Student: Which surface of the target, a Clp R domain-containing protein from bacteria, does this nanobody cover?

Tutor: It covers a largely nonpolar patch formed by helices and neighbouring loops, mainly using CDR1 and CDR3. All structures and binding effects here are computed predictions, not laboratory measurements.

Student: The target sequence is: MTGPEPLRLTEILTTSSAVANYLGQPEVTAGHMLSAIAILRGEMTMESLGRPVSPLVSRIQGGGGAEPRVRELAQRWFARLGGDVGAALDDVQLASFLEELYGLTSET

The starting nanobody, numbered sequentially rather than by an antibody scheme, is: QVQLVESGGGLVQPGGRLRLSCAASGFRFRRFRVQWYRQSPGTERELVAAISSLGGLTDYGDSVKGRFTISRDNAKTTVYLEMNSLKPEDTATYYCSARFFWLSYWGRGTQVTVSS

This is the structural model for those sequences.
Amino acid sequence: MTGPEPLRLTEILTTSSAVANYLGQPEVTAGHMLSAIAILRGEMTMESLGRPVSPLVSRIQGGGGAEPRVRELAQRWFARLGGDVGAALDDVQLASFLEELYGLTSET
Amino acid sequence: QVQLVESGGGLVQPGGRLRLSCAASGFRFRRFRVQWYRQSPGTERELVAAISSLGGLTDYGDSVKGRFTISRDNAKTTVYLEMNSLKPEDTATYYCSARFFWLSYWGRGTQVTVSS
């Protein structure tokens, strides 16, 4: 078995919040989610985002919100995954998820 | 399909009481924190009460402390708001919200009117 471990929605949500906090930003963006997925897949590190803007004071309530279209994307995928934040995305689902995220980053 | 449905609102006299329910369906509810908000026309939505996913931690807005109690029954996938000593200023539409980090859902609200 040479494929990567499947990602879970809970890991994407929590890591995207951690990325936003590392960068000192209050809302999770599509860019934060793309970075989170790359970190979870071992393709980059948190430190590759640069120096932290604000040191963590707590477990992070930074990224306690999200841009509306990012929130809507997560709501759609939560429903598609059976309403379970512990559900895993297979390779096809992850590819579709990433395609939707890239679509959001190309908009201004 | 993810749903939150509030019920239990109505018309009540000052000093009266109501119990609101927020019934959740279509998702695994027990990982979610739940909050009650209220909004009157022309005002911003106000946090009323919050309860942790397991029910061990609660918090209340200053204007309702000592009068309102939030609780949850994860087996019934329902959150409750017990409202006592109701005042005319408690008149509002009450909304429940379920949250897991930045993932959130809202109900459509139930009206509470406190009037003579």

With that as our reference, what does the swap W102L in CDR3 do?

Tutor: Binder Trp102 lies against target Leu13, Val28, Met33, Gly65, Ala66, Val70 and Ala74, hydrogen bonding to Ser16 and the Leu13 backbone. The variant is expected to be a much stronger binder and becomes the reference. Leucine keeps target Leu13, Val28, Ala66 and Ala74, and adds packing and a backbone hydrogen bond with Arg71. Binder Phe101 gains target Ser17, while binder Tyr105 loses a hydrogen bond. A smaller side chain probably seats the loop more comfortably.

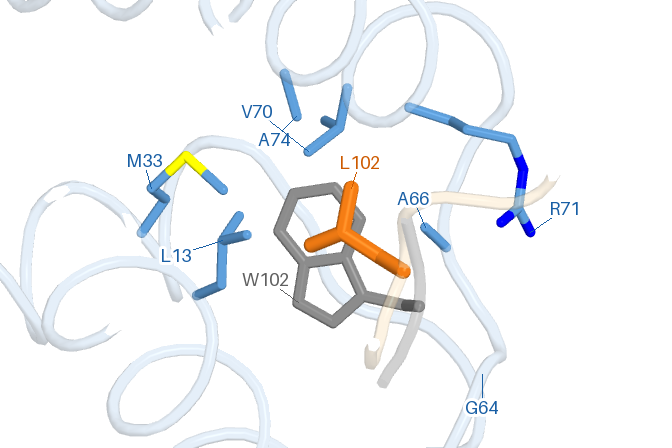
W102L, old side chain gray and new orange, with target residues including Leu13, Met33 and Arg71 in blue. In every panel, a dashed line is a polar contact in that particular model; the text counts only contacts that most of the models share.

Student: What about R28F in CDR1?

Tutor: Binder Arg28 forms a salt bridge with target Asp84 and a backbone hydrogen bond with Gly83. A weaker binder is expected. Phenylalanine keeps the backbone bond and still touches Asp84, so the missing charge pair is the likely cause.

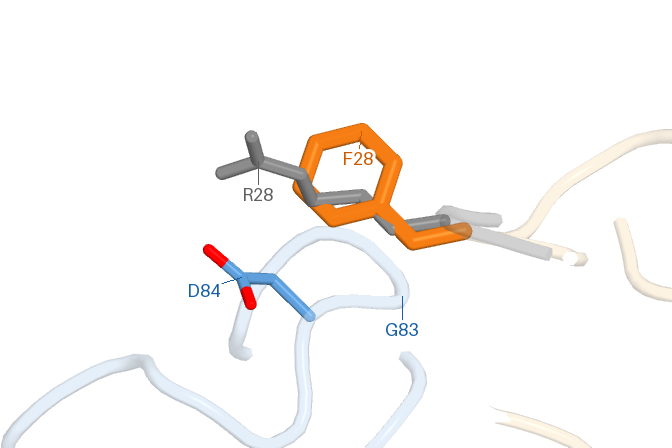
R28F beside target Gly83 and Asp84.

Student: And R99E in CDR3?

Tutor: In the reference, binder Arg99 has no lasting target contact. This variant is expected to bind much more weakly. Glutamate only grazes target Gly62 and Gly63, and binder Leu102 loses its packing against target Arg71. Reversing the charge may shift the loop.

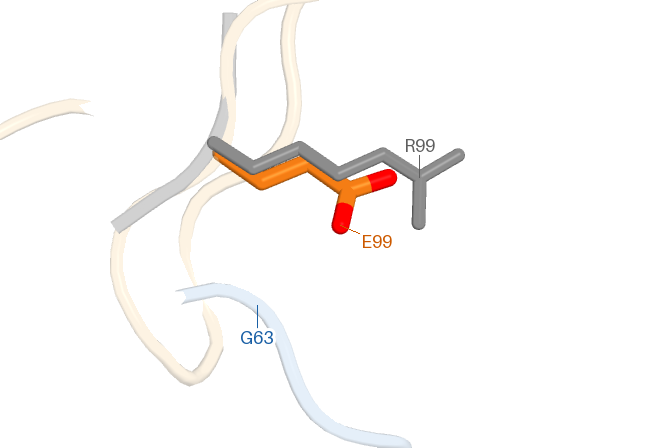
R99E near target Gly63.

Student: What if F27L, R28V, F100Y and L103M come together?

Tutor: Besides Arg28's salt bridge, these involve binder Phe27 on target Phe78 and Gly83, binder Phe100 on target Thr10, Leu13 and Val85, and binder Leu103 on target Leu13, Ala74, Gln75 and Phe78. The expectation is a much weaker binder. It has no reliable placement on the target, and no single swap can be blamed.

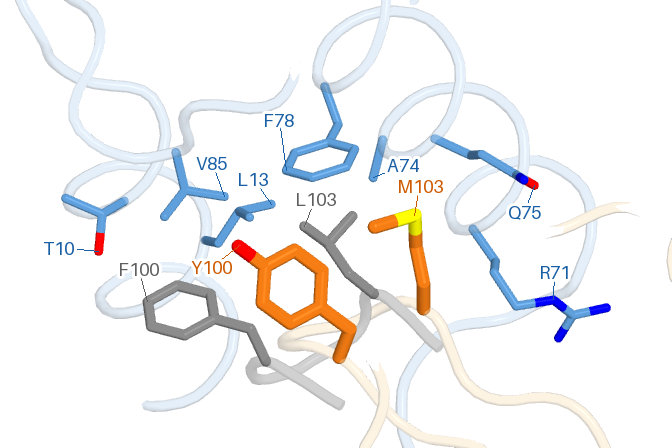
L103M and F100Y with target Leu13, Phe78 and Val85.

Student: How about R28N, R31Y, F101P and L102W?

Tutor: Binder Arg31 rests on target Val85, and binder Phe101 on target Thr14 and Ser17, while Arg28 and Leu102 make the contacts already described. This set is expected to be a far weaker binder, with its position unresolved. Losing the salt bridge and restoring tryptophan may both contribute.

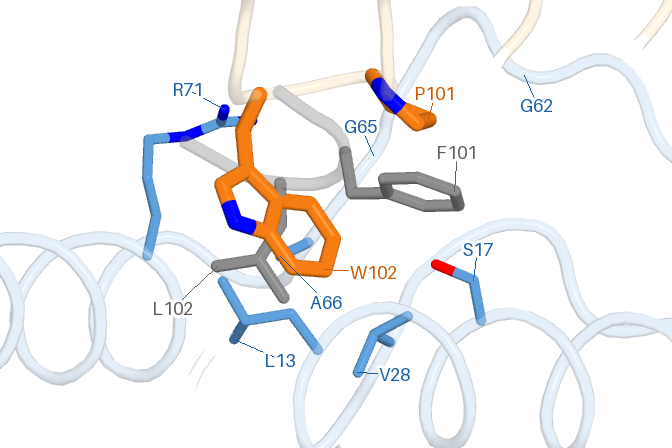
L102W and F101P with target Leu13, Ser17 and Arg71.

Student: What does S104G do in CDR3?

Tutor: Binder Ser104 hydrogen bonds through its backbone to target Gln75. Weaker binding is expected. Glycine retains that bond, so the contacts don't explain the result, though added flexibility might.

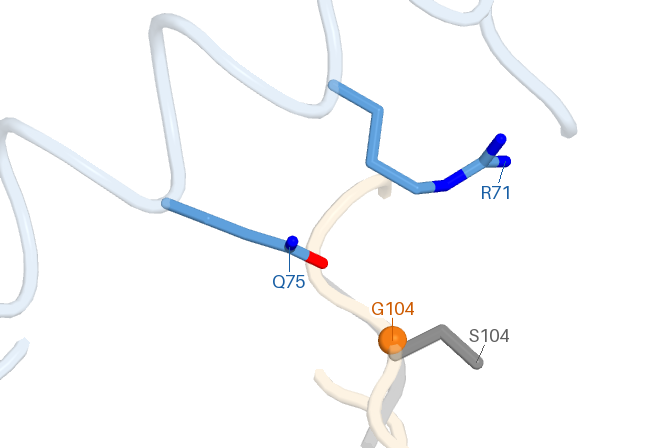
S104G beside target Arg71 and Gln75.

Student: And R28G, R30S, R31Y and L102W together?

Tutor: Binder Arg30 has no stable partner, whereas Arg28, Arg31 and Leu102 meet the target's Asp84, Val85 and Leu13 patch, respectively. The variant is expected to be a much weaker binder. Its contacts are too uncertain to read, but it again combines a lost salt bridge with the bulky tryptophan.

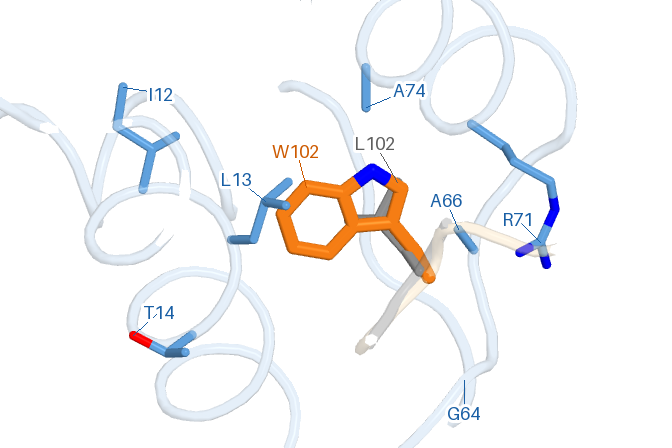
L102W, with the variant laid onto the reference pose, near target Leu13, Ala66 and Arg71.

Student: What happens with F100I in CDR3?

Tutor: The ring of binder Phe100 spans target Thr10, Leu13 and Val85. With isoleucine, a much weaker binder is expected, and no dependable arrangement emerges. A short, branched side chain may fail to bridge those residues.

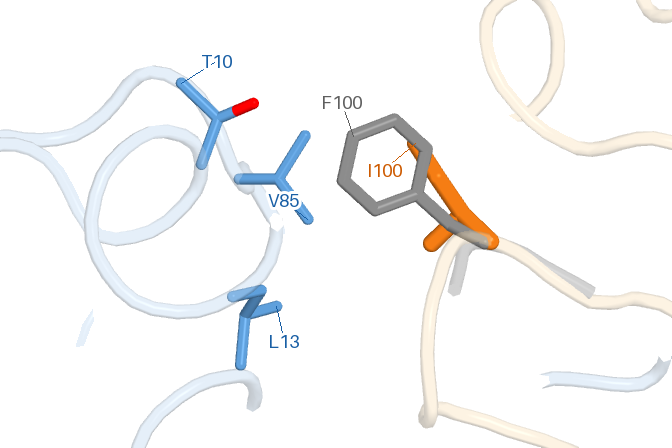
F100I with target Thr10, Leu13 and Val85.

Student: And F100W?

Tutor: It replaces the same ring on the same patch, and is also expected to bind far more weakly. The complex is poorly defined. Being aromatic seems insufficient, perhaps because tryptophan is too large.

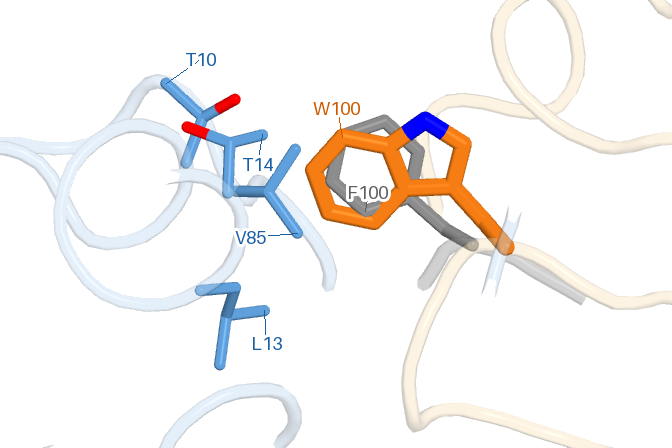
F100W with target Thr10, Leu13, Thr14 and Val85.

Student: What about F100M?

Tutor: The same phenylalanine contacts are involved, and again the variant is expected to be a much weaker binder, without a clear placement. Methionine is nonpolar but flexible, which suggests that this site prefers a flat ring of phenylalanine's size.

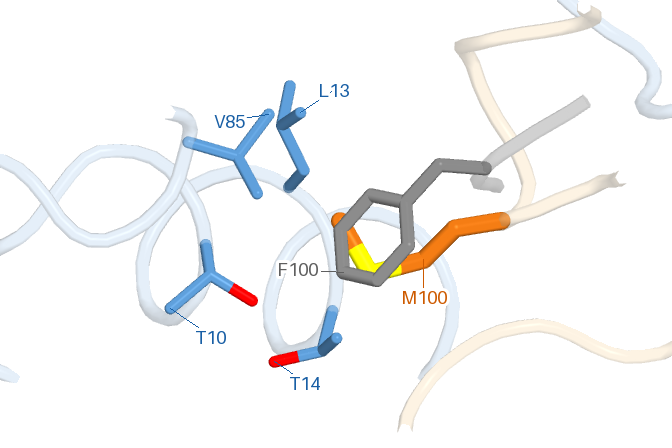
F100M among target Thr10, Leu13, Thr14 and Val85.

Student: How does R31M in CDR1 fare?

Tutor: Binder Arg31 leans on target Val85. The swap is expected to give a much weaker binder. Methionine still touches Val85, but binder Leu102 loses target Val28. Such a small contact change explains little, and the positive charge may matter.

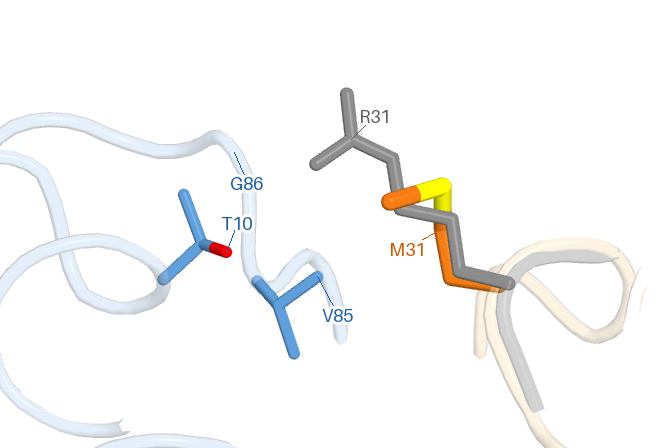
R31M near target Thr10, Val85 and Gly86.

Student: What about R31K, F101P, L102I and S104G?

Tutor: In that order, the old binder residues contact target Val85; Thr14 and Ser17; the Leu13 patch with Arg71; and Gln75. This variant is expected to be a stronger binder, and all four swaps enter the reference.

Binder Lys31 keeps target Val85, and binder Pro101 keeps target Thr14, which binder Phe100 now reaches too. Binder Ile102 holds target Leu13, Val28 and Ala66, giving up Arg71 and Ala74 but gaining a backbone hydrogen bond with Gly64. Binder Gly104 only brushes target Gln75. The loop may settle differently as a whole, since S104G alone is unfavorable, but no individual swap can take the credit.

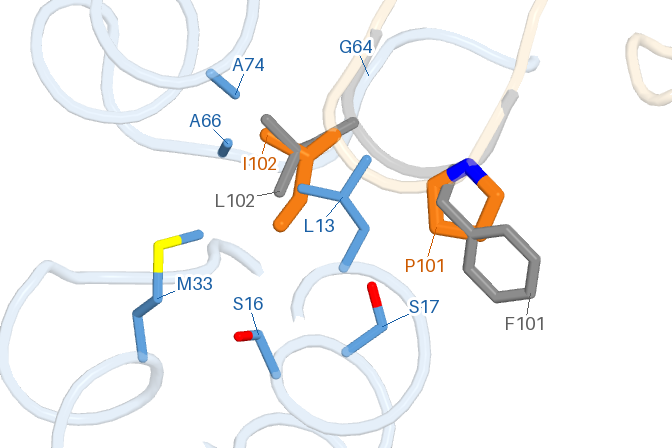
L102I and F101P with target Leu13, Ser17, Gly64 and Ala66.

Student: And F27E, R28S, F32L and Y105G?

Tutor: Binder Phe27, Phe32 and Tyr105 all touch target Phe78, while binder Arg28 pairs with target Asp84. Much weaker binding is expected, with no trustworthy pose. Stripping the aromatic rings from around Phe78 is a plausible cause, though it is not isolated.

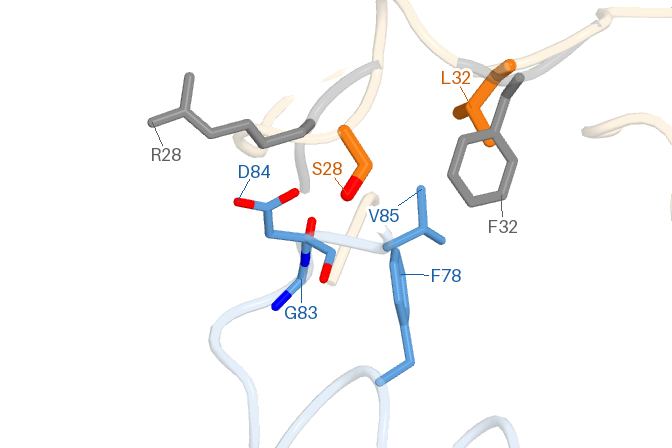
R28S and F32L, with the variant laid onto the reference pose, near target Phe78, Asp84 and Val85.

Student: What do R33T, V34M, P101F and I102W do?

Tutor: Binder Arg33 hydrogen bonds to the backbone of target Gly62, and binder Val34 makes no regular contact. The binder's Pro101 and Ile102 cover target Thr14 and the Leu13 patch. This is expected to be a far weaker binder, and its placement is uncertain. Tryptophan may crowd the site, but the other swaps could also matter.

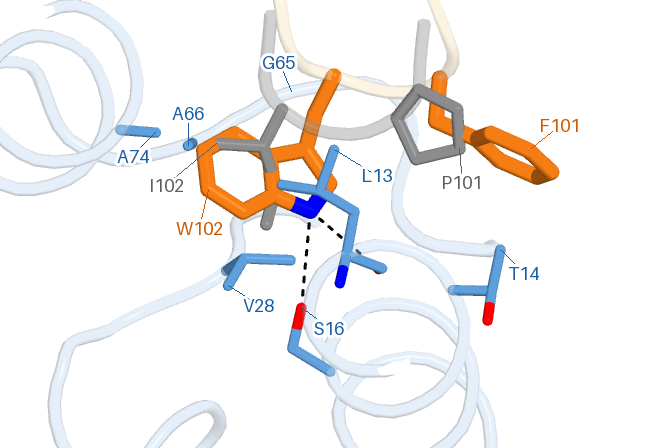
I102W and P101F with target Leu13, Thr14 and Ala66.

Student: How about G26Y in CDR1?

Tutor: Binder Gly26 just skims target Gly83. A much weaker binder is expected. Tyrosine lies against target Phe78 and Gly83, hydrogen bonding to the latter's backbone, and contacts appear elsewhere with target Gln61 and Gly63. However, binder Phe27 loses both its partners, and binder Arg28 loses its backbone bond. Tyrosine seems to displace interactions worth more than those it adds.

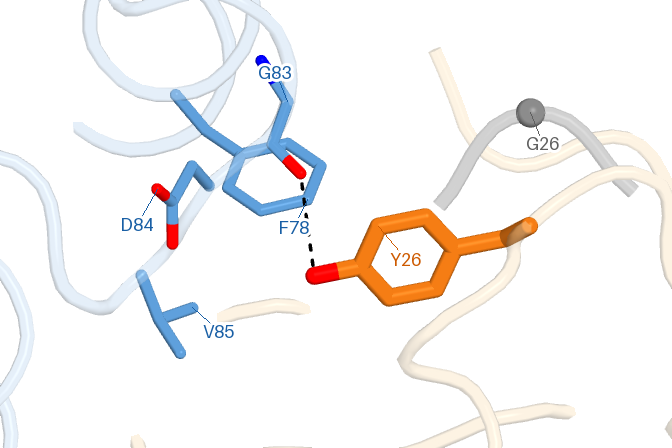
G26Y, with the old binder laid onto the new pose, near target Phe78 and Gly83.

Student: What does R28F do in the current reference?

Tutor: Binder Arg28 still pairs with target Asp84 and bonds to Gly83. The variant is again expected to be a weaker binder. The backbone bond and packing survive, pointing once more to the salt bridge.

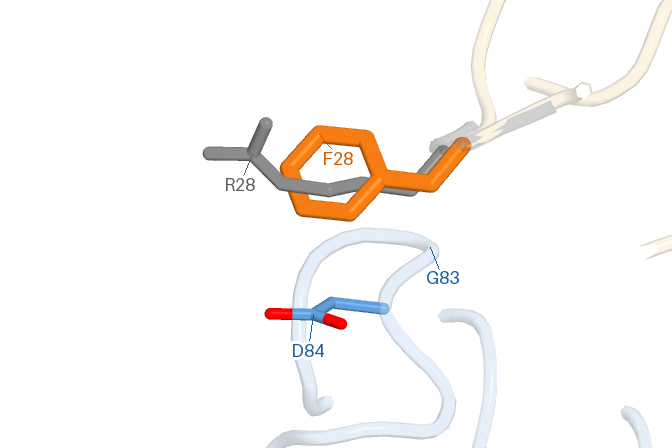
R28F next to target Gly83 and Asp84.

Student: Which design comes out best overall?

Tutor: The one carrying R31K, F101P, W102I and S104G relative to the start. It is expected to be a much stronger binder than the starting nanobody, with moderate confidence in its predicted interface.

Its sequence is: QVQLVESGGGLVQPGGRLRLSCAASGFRFRKFRVQWYRQSPGTERELVAAISSLGGLTDYGDSVKGRFTISRDNAKTTVYLEMNSLKPEDTATYYCSARFPILGYWGRGTQVTVSS

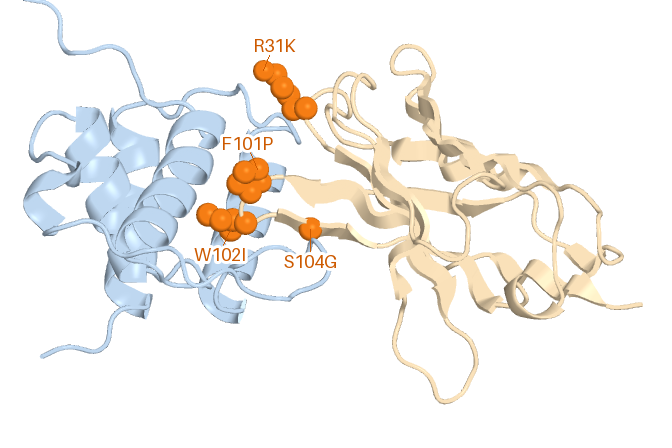
The final complex, target pale blue and binder pale orange, with side chains that differ from the start as orange spheres.

Student: So what does this target want from a binder?

Tutor: The predictions favor nonpolar CDR3 side chains around target Leu13: phenylalanine at binder position 100, leucine or isoleucine at 102, and the retained Leu103. Binder Phe27, Phe32 and Tyr105 surround target Phe78, although they, like Leu103, are only changed in groups. At the edge, the predictions favor binder Arg28 opposite target Asp84, and apparently a positive side chain at binder position 31. The binder's Pro101 and Gly104 are supported only alongside Lys31 and Ile102.

On the binder, the predictions argue against tryptophan at 102, replacing Phe100, glutamate at 99, tyrosine at 26, and removing the charge at 28 or 31. A side chain that fits appears to matter more than one that makes many contacts.